User: I'm looking at a selenoprotein W-related protein from Undibacterium, and one helix carries a tryptophan that catches my eye. I want to know what makes a nanobody better at engaging that site, as far as predictions can tell. Here are the sequences.
Target: MISNINIGGSAITAESVAHAHAVTITYCRPCGFAASAINTAAALRMQLGLDADLISSKSGKFEVSVNGRAVAKKSGYGFPEEWQIVDAVAAALEIA
Starting nanobody: EVQLVESGGGLVQAGGSLRLSCVASGITLDTYGMAWYRQPPGNERDWVATIIRDRTLYADSVKGRFTVSRDNAKNTLYLQMNSLEPEDTATYYCWDLRRKIWGQGTLVTVSS

Here is the predicted structure of the unmutated complex.
Amino acid sequence: MISNINIGGSAITAESVAHAHAVTITYCRPCGFAASAINTAAALRMQLGLDADLISSKSGKFEVSVNGRAVAKKSGYGFPEEWQIVDAVAAALEIA
Amino acid sequence: EVQLVESGGGLVQAGGSLRLSCVASGITLDTYGMAWYRQPPGNERDWVATIIRDRTLYADSVKGRFTVSRDNAKNTLYLQMNSLEPEDTATYYCWDLRRKIWGQGTLVTVSS
Repeated sequence: MISNINIGGSAITAESVAHAHAVTITYCRPCGFAASAINTAAALRMQLGLDADLISSKSGKFEVSVNGRAVAKKSGYGFPEEWQIVDAVAAALEIA
Repeated sequence: EVQLVESGGGLVQAGGSLRLSCVASGITLDTYGMAWYRQPPGNERDWVATIIRDRTLYADSVKGRFTVSRDNAKNTLYLQMNSLEPEDTATYYCWDLRRKIWGQGTLVTVSS
């Protein structure tokens, strides 16, 4: 049981568990990072069955978070590779 | 040149078990990642399970009933499906995460 609210409906519990993980991608739209954000969301859906929320910002960020905790981000070395993002998200879900 | 071929599908009674195989040719399955998807008749393709390195993840609808594994010596990905339900009826596909290659699919029909 992952949810603190436990009503007798199994479908609600299963759906709550599936949606208990909030995966977000925060990206700088004016910087042109929308394509990277869309491709990352597609990879997470295709590889992990997740629907990530896309959040635009004006800062130079590109950041992937699981339940509010950043697990991958653009750095001085550039964008993390797709496999690195998927691996980091998968690891965070295994802990949660 | 590079192919993923699923097999092991068929007709099974509810409550039964099947083991699906996905054999890679032209490439070597390595330690990165593979996934199983399924497409029920008349519906979109849904994620079932993923194996990345030593991690496994499952859709809630199959957790506890399905097990994904791989045998690198045989270049094969497996999906063990137990306690099958009519809702598991679908064409099952394997997917190579890094190479983004789909298999051809294998049909599983679960009758009540």

Reply: That tryptophan is target Trp83. Further along its helical stretch come Asp87, Ala90, Leu93 and Glu94, a mix of greasy and acidic side chains. Nearby lies a second helical stretch with Met46, Gln47 and Leu48. Numbers simply count along each chain, not by an antibody scheme. Nobody has measured affinity here: structures and outcomes alike are computed predictions.

User: Then start with binder Arg53, in CDR2. The model of the starting complex is too uncertain to say what it touches. Characterise the predicted binding outcome of p.Arg53Pro.

Reply: Impaired binding, by prediction. The mutant's pose is just as uncertain, so no contact explains the drop. Proline does remove a positive charge, which may matter near an acidic helix, but that is only an inference. Arg53 stays.

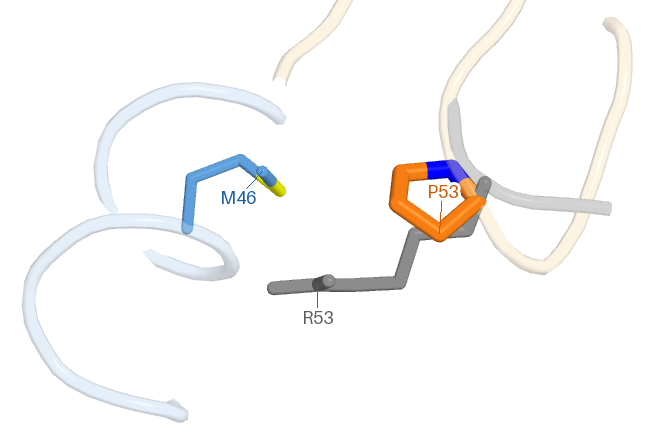
Close-up of p.Arg53Pro, the old binder laid onto the new pose, with the old side chain in gray, the new one in orange and target Met46 in blue. Only one of the repeated predictions is pictured each time, with dashes for its possible hydrogen bonds; only those that persist from model to model count as bonds in the text.

User: Quick question about Thr50, at the start of CDR2, whose contacts are equally unclear: is p.Thr50Tyr predicted to improve binding to the target?

Reply: No, it is predicted to bind worse. The pose remains unreliable, so there are no new contacts to read. Tyrosine is much bulkier than threonine, and crowding is a plausible cause. The incumbent is still the starting design.

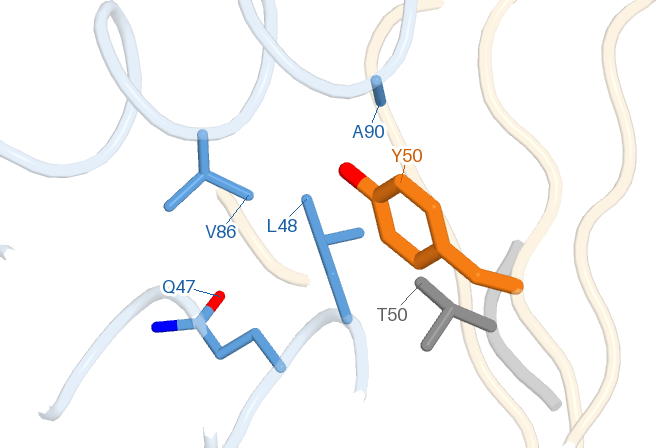
Close-up of p.Thr50Tyr with target Gln47, Leu48, Val86 and Ala90.

User: Over to CDR3 and Leu97, again with no dependable contact. Can p.Leu97Phe be regarded as beneficial for predicted engagement of the target?

Reply: Yes, the prediction calls it beneficial. Phe97 now packs against target Gln47 in a pose that can be read. The larger, aromatic side chain probably offers more surface to that helix. This mutant becomes the incumbent.

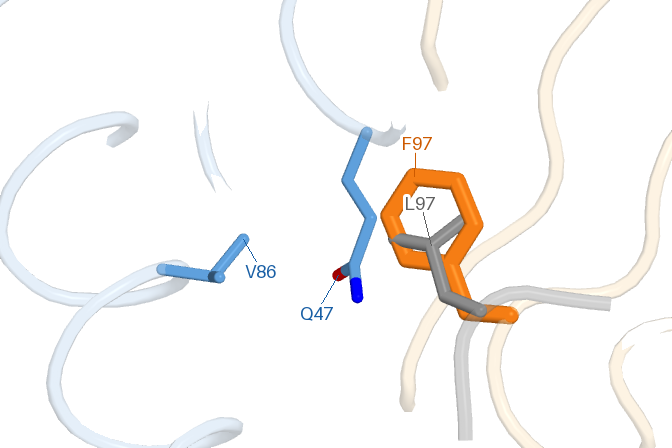
Close-up of p.Leu97Phe with target Gln47 and Val86.

User: In that incumbent, Lys100, late in CDR3, forms a salt bridge with target Glu82. Describe the predicted binding consequence of the p.Lys100Asp variant.

Reply: Improvement, and a large one by prediction. Yet Asp100 has no steady contact with the target. The pose shifts: binder Trp95 gains packing on target Gln47, while Tyr37 loses Met46, Thr50 loses Leu48 and Leu57 loses Ala90. These contacts don't explain so big a gain, least of all with a salt bridge given up. Asp100 is carried forward.

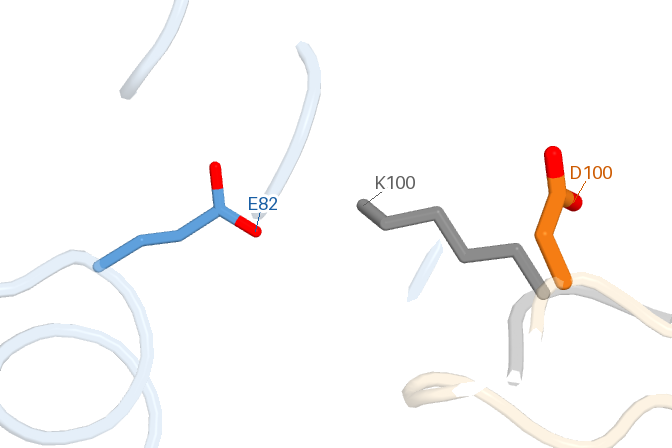
Close-up of p.Lys100Asp with target Glu82.

User: Now that Asp100 is in place, what about putting leucine back at 97, where Phe97 packs on target Gln47? Does p.Phe97Leu improve predicted binding to the target?

Reply: No, it is predicted to make binding worse. Leu97 still packs on Gln47, and binder Tyr32 even gains contact with target Asp87. The likely cost is the smaller, non-aromatic surface at 97. Phe97 stays.

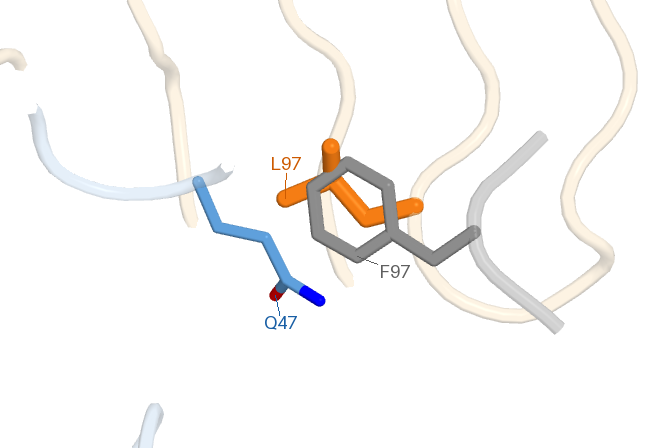
Close-up of p.Phe97Leu with target Gln47.

User: And a small polar residue at the same spot, replacing the same packing on Gln47? Relative to the incumbent, would p.Phe97Ser be expected to raise or lower binding to the target?

Reply: Lower it, most likely, and by a lot. The model no longer settles on a trustworthy pose, so no contacts can be assigned. Serine has little nonpolar surface to replace the phenyl ring, which probably explains the predicted loss. The incumbent is unchanged.

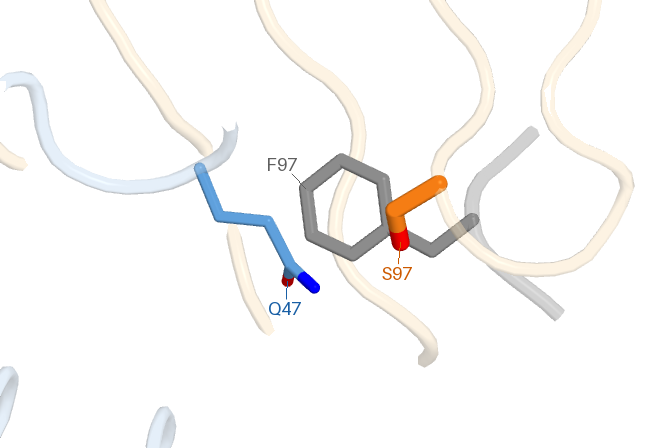
Close-up of p.Phe97Ser with target Gln47.

User: Back to CDR2. Arg55 forms salt bridges with target Asp87 and Glu94 and also packs along Ala90, Ala91 and Glu94. Characterise the predicted binding outcome of p.Arg55Val.

Reply: Improved binding, by prediction. The pose shifts, and Val55 keeps only packing on Glu94. Elsewhere, binder Trp47 now packs on target Val17 and Ala18, and Ile52 on Ala90. The added nonpolar packing may outweigh the lost ion pairs. Val55 enters the incumbent.

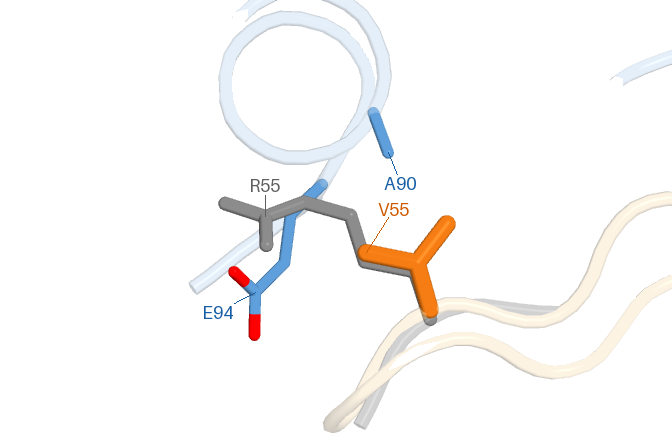
Close-up of p.Arg55Val, the old binder laid onto the new pose, with target Ala90 and Glu94.

User: Here is a pair in CDR2. Asp54 sits uncomfortably near target Glu94, both being negative, and Tyr58 only grazes Val17 and Ala18. Quick question: are p.Asp54Asn and p.Tyr58Trp together predicted to improve binding to the target?

Reply: No, binding is predicted to stay about the same. Asn54 now hydrogen-bonds to Glu94, but Trp58 has no steady contact. In the shifted pose, binder Tyr32 gains Asp87 and Ile52 gains Leu48, while Trp47 loses Val17 and Ala18 and Ala59 loses Ser16. Gains and losses may cancel, though the two substitutions can't be separated. Neither is kept.

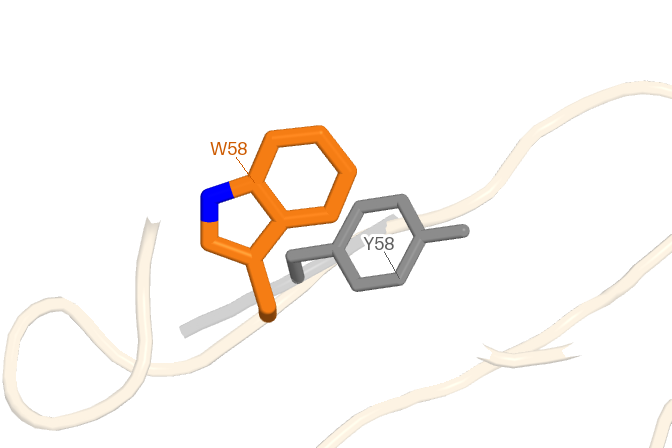
Close-up of p.Tyr58Trp, with no target residue near enough to be drawn.

User: Another pair, then. Tyr32 in CDR1 packs on target Trp83, and Val55 in CDR2 packs on Glu94. Can p.Tyr32Gln with p.Val55Leu be regarded as beneficial for predicted engagement of the target?

Reply: Yes, the pair is predicted to be beneficial. Gln32 makes only marginal contact with Asp87, whereas Leu55 packs on Ala90, Leu93 and Glu94. Binder Arg53 gains a salt bridge with Glu94, Arg98 packs on Trp83, and Asp54 no longer crowds Glu94. Leucine's greater nonpolar reach may help, but the pair was not split, so the credit stays shared. Both join the incumbent.

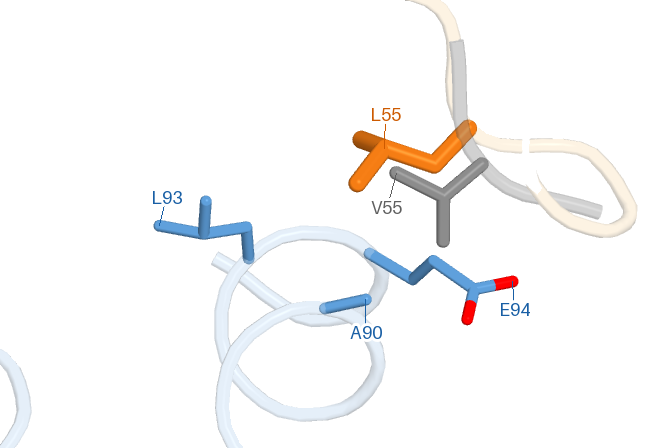
Close-up of p.Val55Leu with target Ala90, Leu93 and Glu94.

User: In this incumbent, Arg53 has salt bridges with target Asp87 and Glu94, and Phe97 still packs on Gln47. Describe the predicted binding consequence of the p.Arg53Leu plus p.Phe97Tyr variant.

Reply: Decline, and a steep one by prediction. The pose becomes unreliable, leaving no contacts to compare. Leucine cannot pair with the two acids, a likely part of the problem, but this mutant alone can't apportion blame between the two positions. Both revert.

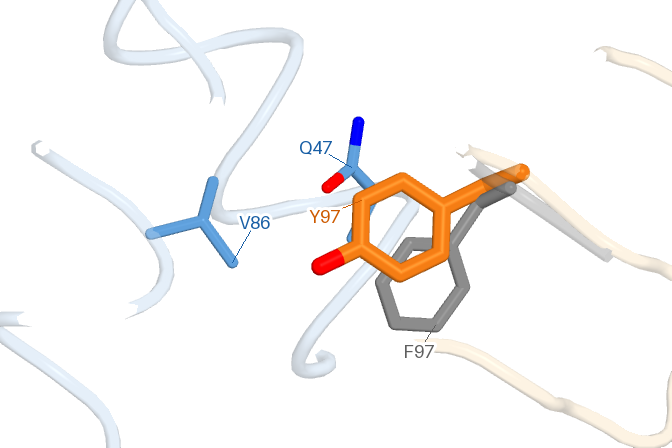
Close-up of p.Phe97Tyr, the variant laid onto the earlier design's pose, with target Gln47 and Val86.

User: Suppose the positive charge at 53 is kept, given those salt bridges to Asp87 and Glu94. Does p.Arg53Lys improve predicted binding to the target?

Reply: No, the prediction is that it makes binding worse. Lys53 finds no steady contact, the pose shifts, Leu55 loses its packing on Glu94, and Asp54 again sits near that acid. A positive charge alone therefore seems insufficient here. Arg53 remains.

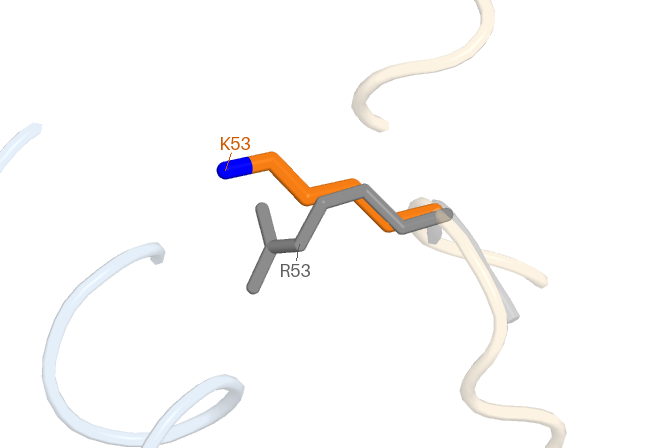
Close-up of p.Arg53Lys, the old binder laid onto the new pose, with no target residue near enough to be drawn.

User: One residue back, Ile52 packs on target Ala90. Relative to the incumbent, would p.Ile52Val be expected to raise or lower binding to the target?

Reply: Neither; it would likely leave binding about unchanged. Val52 packs on Ala90 as well. The two side chains are both branched and nonpolar, so the small loss of size is probably tolerated. Ile52 is retained.

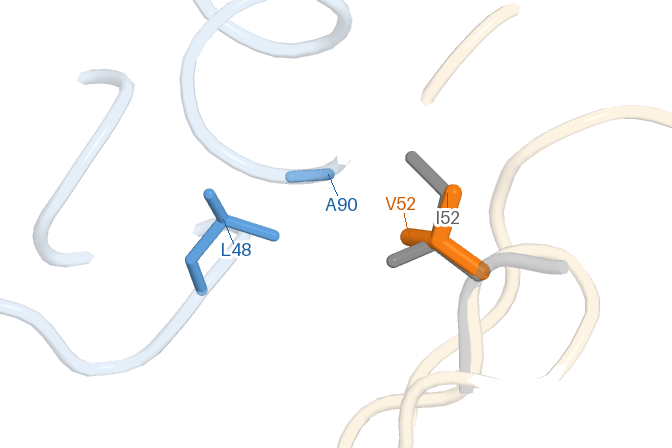
Close-up of p.Ile52Val, the old binder laid onto the new pose, with target Leu48 and Ala90.

User: At the start of CDR3, Trp95 packs on target Met46 and Gln47. Characterise the predicted binding outcome of p.Trp95Ser.

Reply: Severely impaired binding, by prediction. Ser95 has no steady contact, and the pose shifts. Swapping a large aromatic side chain for a tiny polar one probably strips away packing that this helix needs. Trp95 stays.

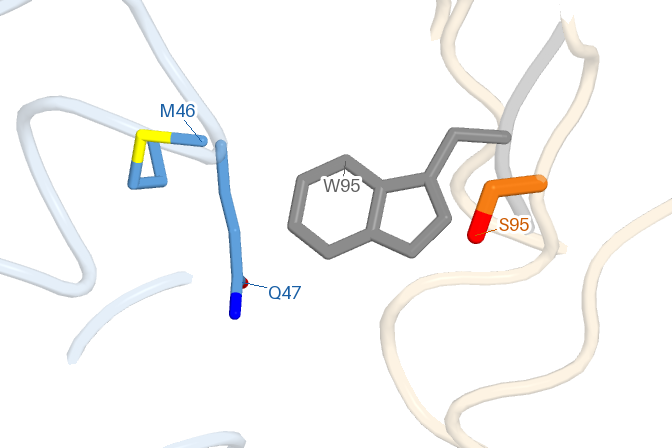
Close-up of p.Trp95Ser with target Met46 and Gln47.

User: Leu57, in CDR2, packs on target Leu48 and Leu93. Quick question: is p.Leu57Lys predicted to improve binding to the target?

Reply: No, it is predicted to bind worse. Lys57 still packs on Leu48 and reaches Leu50, but it loses Leu93, and Asp54 once more sits near Glu94. A charged side chain is likely a poor match for these leucines. Leu57 remains.

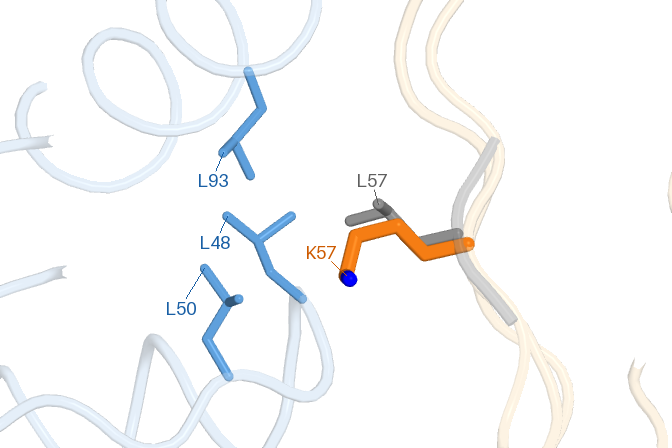
Close-up of p.Leu57Lys with target Leu48, Leu50 and Leu93.

User: What about reshaping that patch without adding charge? Leu55 packs on Ala90, Leu93 and Glu94, and Leu57 on Leu48 and Leu93. Can p.Leu55Val with p.Leu57Trp be regarded as beneficial for predicted engagement of the target?

Reply: No, the pair is predicted to be strongly detrimental. Val55 keeps only Glu94 and Trp57 only Leu93. Ile52 also loses Ala90, and Arg53 loses its salt bridge with Glu94. The new sizes probably fit the patch less well, but the substitutions can't be told apart. Both leucines stay.

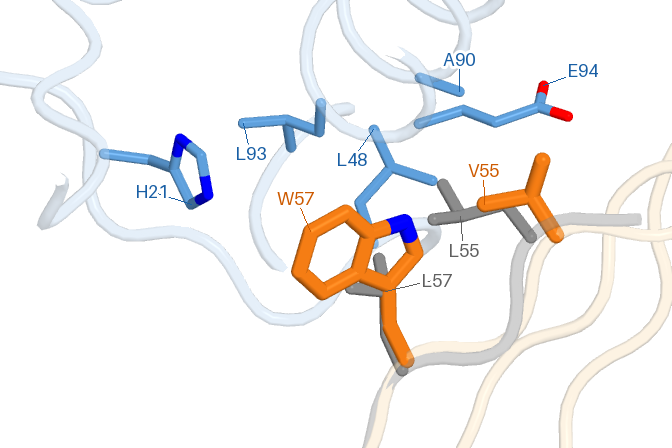
Close-up of p.Leu55Val and p.Leu57Trp with target His21, Leu48, Ala90, Leu93 and Glu94.

User: Thr50 now hydrogen-bonds to the backbone of target Gln47, and Phe97 packs on that same residue. Describe the predicted binding consequence of the p.Thr50Trp plus p.Phe97His variant.

Reply: Decline, again a large one by prediction. No dependable pose survives. Tryptophan lacks threonine's hydroxyl and is far larger, while histidine is more polar than phenylalanine; either could hurt, and the pair doesn't say which does. The incumbent holds.

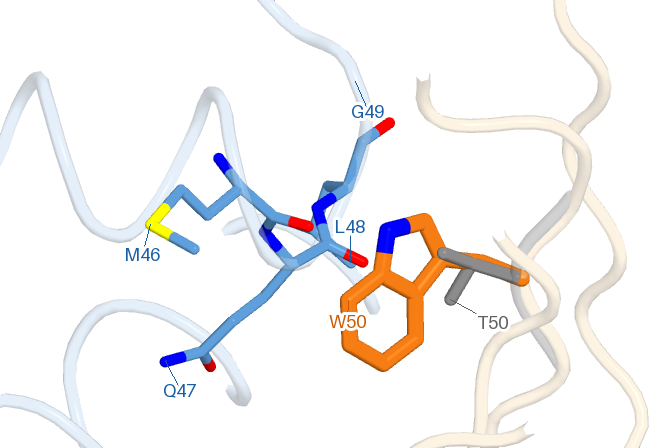
Close-up of p.Thr50Trp, the variant laid onto the earlier design's pose, with target Met46, Gln47, Leu48 and Gly49.

User: Take Arg53 by itself, with its salt bridges to Asp87 and Glu94. Does p.Arg53Ala improve predicted binding to the target?

Reply: No, it is predicted to make binding much worse. The pose can no longer be trusted, so there are no new contacts to report. Alanine removes the charge and most of the side chain, and losing both ion pairs is the likely reason. Arg53 stays.

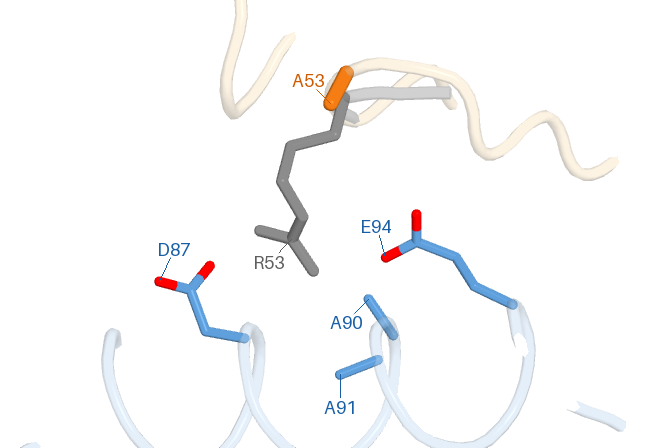
Close-up of p.Arg53Ala, the variant laid onto the earlier design's pose, with target Asp87, Ala90, Ala91 and Glu94.

User: And a gentler change at Thr50, which bonds to the backbone of Gln47? Relative to the incumbent, would p.Thr50Ser be expected to raise or lower binding to the target?

Reply: Neither; binding would likely stay about the same. The pose shifts, yet Ser50 keeps the hydrogen bond to the Gln47 backbone and also packs on Leu48. Serine retains the hydroxyl and stays small, which probably explains the tolerance. Thr50 is kept.

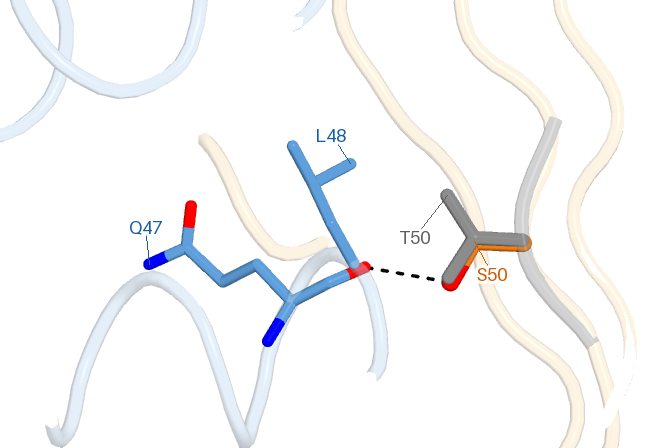
Close-up of p.Thr50Ser, the old binder laid onto the new pose, with target Gln47 and Leu48.

User: So which design comes out on top?

Reply: The incumbent, which carries p.Tyr32Gln, p.Arg55Leu, p.Leu97Phe and p.Lys100Asp relative to the start. Its predicted binding is far stronger than that of the starting nanobody, through a confidently modelled interface.
Best design: EVQLVESGGGLVQAGGSLRLSCVASGITLDTQGMAWYRQPPGNERDWVATIIRDLTLYADSVKGRFTVSRDNAKNTLYLQMNSLEPEDTATYYCWDFRRDIWGQGTLVTVSS

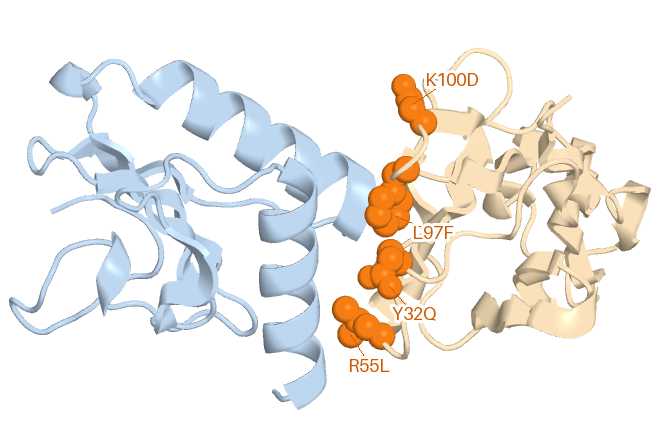
The whole final complex, with the target in pale blue, the binder in pale orange and the side chains that differ from the start as orange spheres.

User: What does this target want from a binder, then?

Reply: The predictions favor aromatic packing from CDR3 on the Met46 and Gln47 helix: tryptophan at 95 and phenylalanine at 97. Serine fares very badly at either position, and leucine at 97 is predicted to be weaker. Tyrosine and histidine at 97 appear only in failing pairs, so their own effects are unknown.

Position 53 wants arginine, facing target Asp87 and Glu94. Lysine is predicted to be worse and alanine much worse. Position 50 wants a small hydroxyl side chain, threonine or serine, for the Gln47 backbone; tyrosine ranks lower, and tryptophan is untested alone.

Along Ala90, Leu93 and Leu48, nonpolar side chains suit 52, 55 and 57. Isoleucine and valine look interchangeable at 52. At 55, valine is favored over arginine; leucine looks more favorable still, but only from paired changes. At 57, leucine is favored over lysine, while tryptophan is unresolved. Aspartate is strongly favored over lysine at 100, for reasons the contacts leave open.

What to avoid, by these predictions, is shrinking the CDR3 aromatics, replacing Arg53, or putting a positive charge at 57. Arg98 packs on Trp83 in the final model, but no substitution tests it.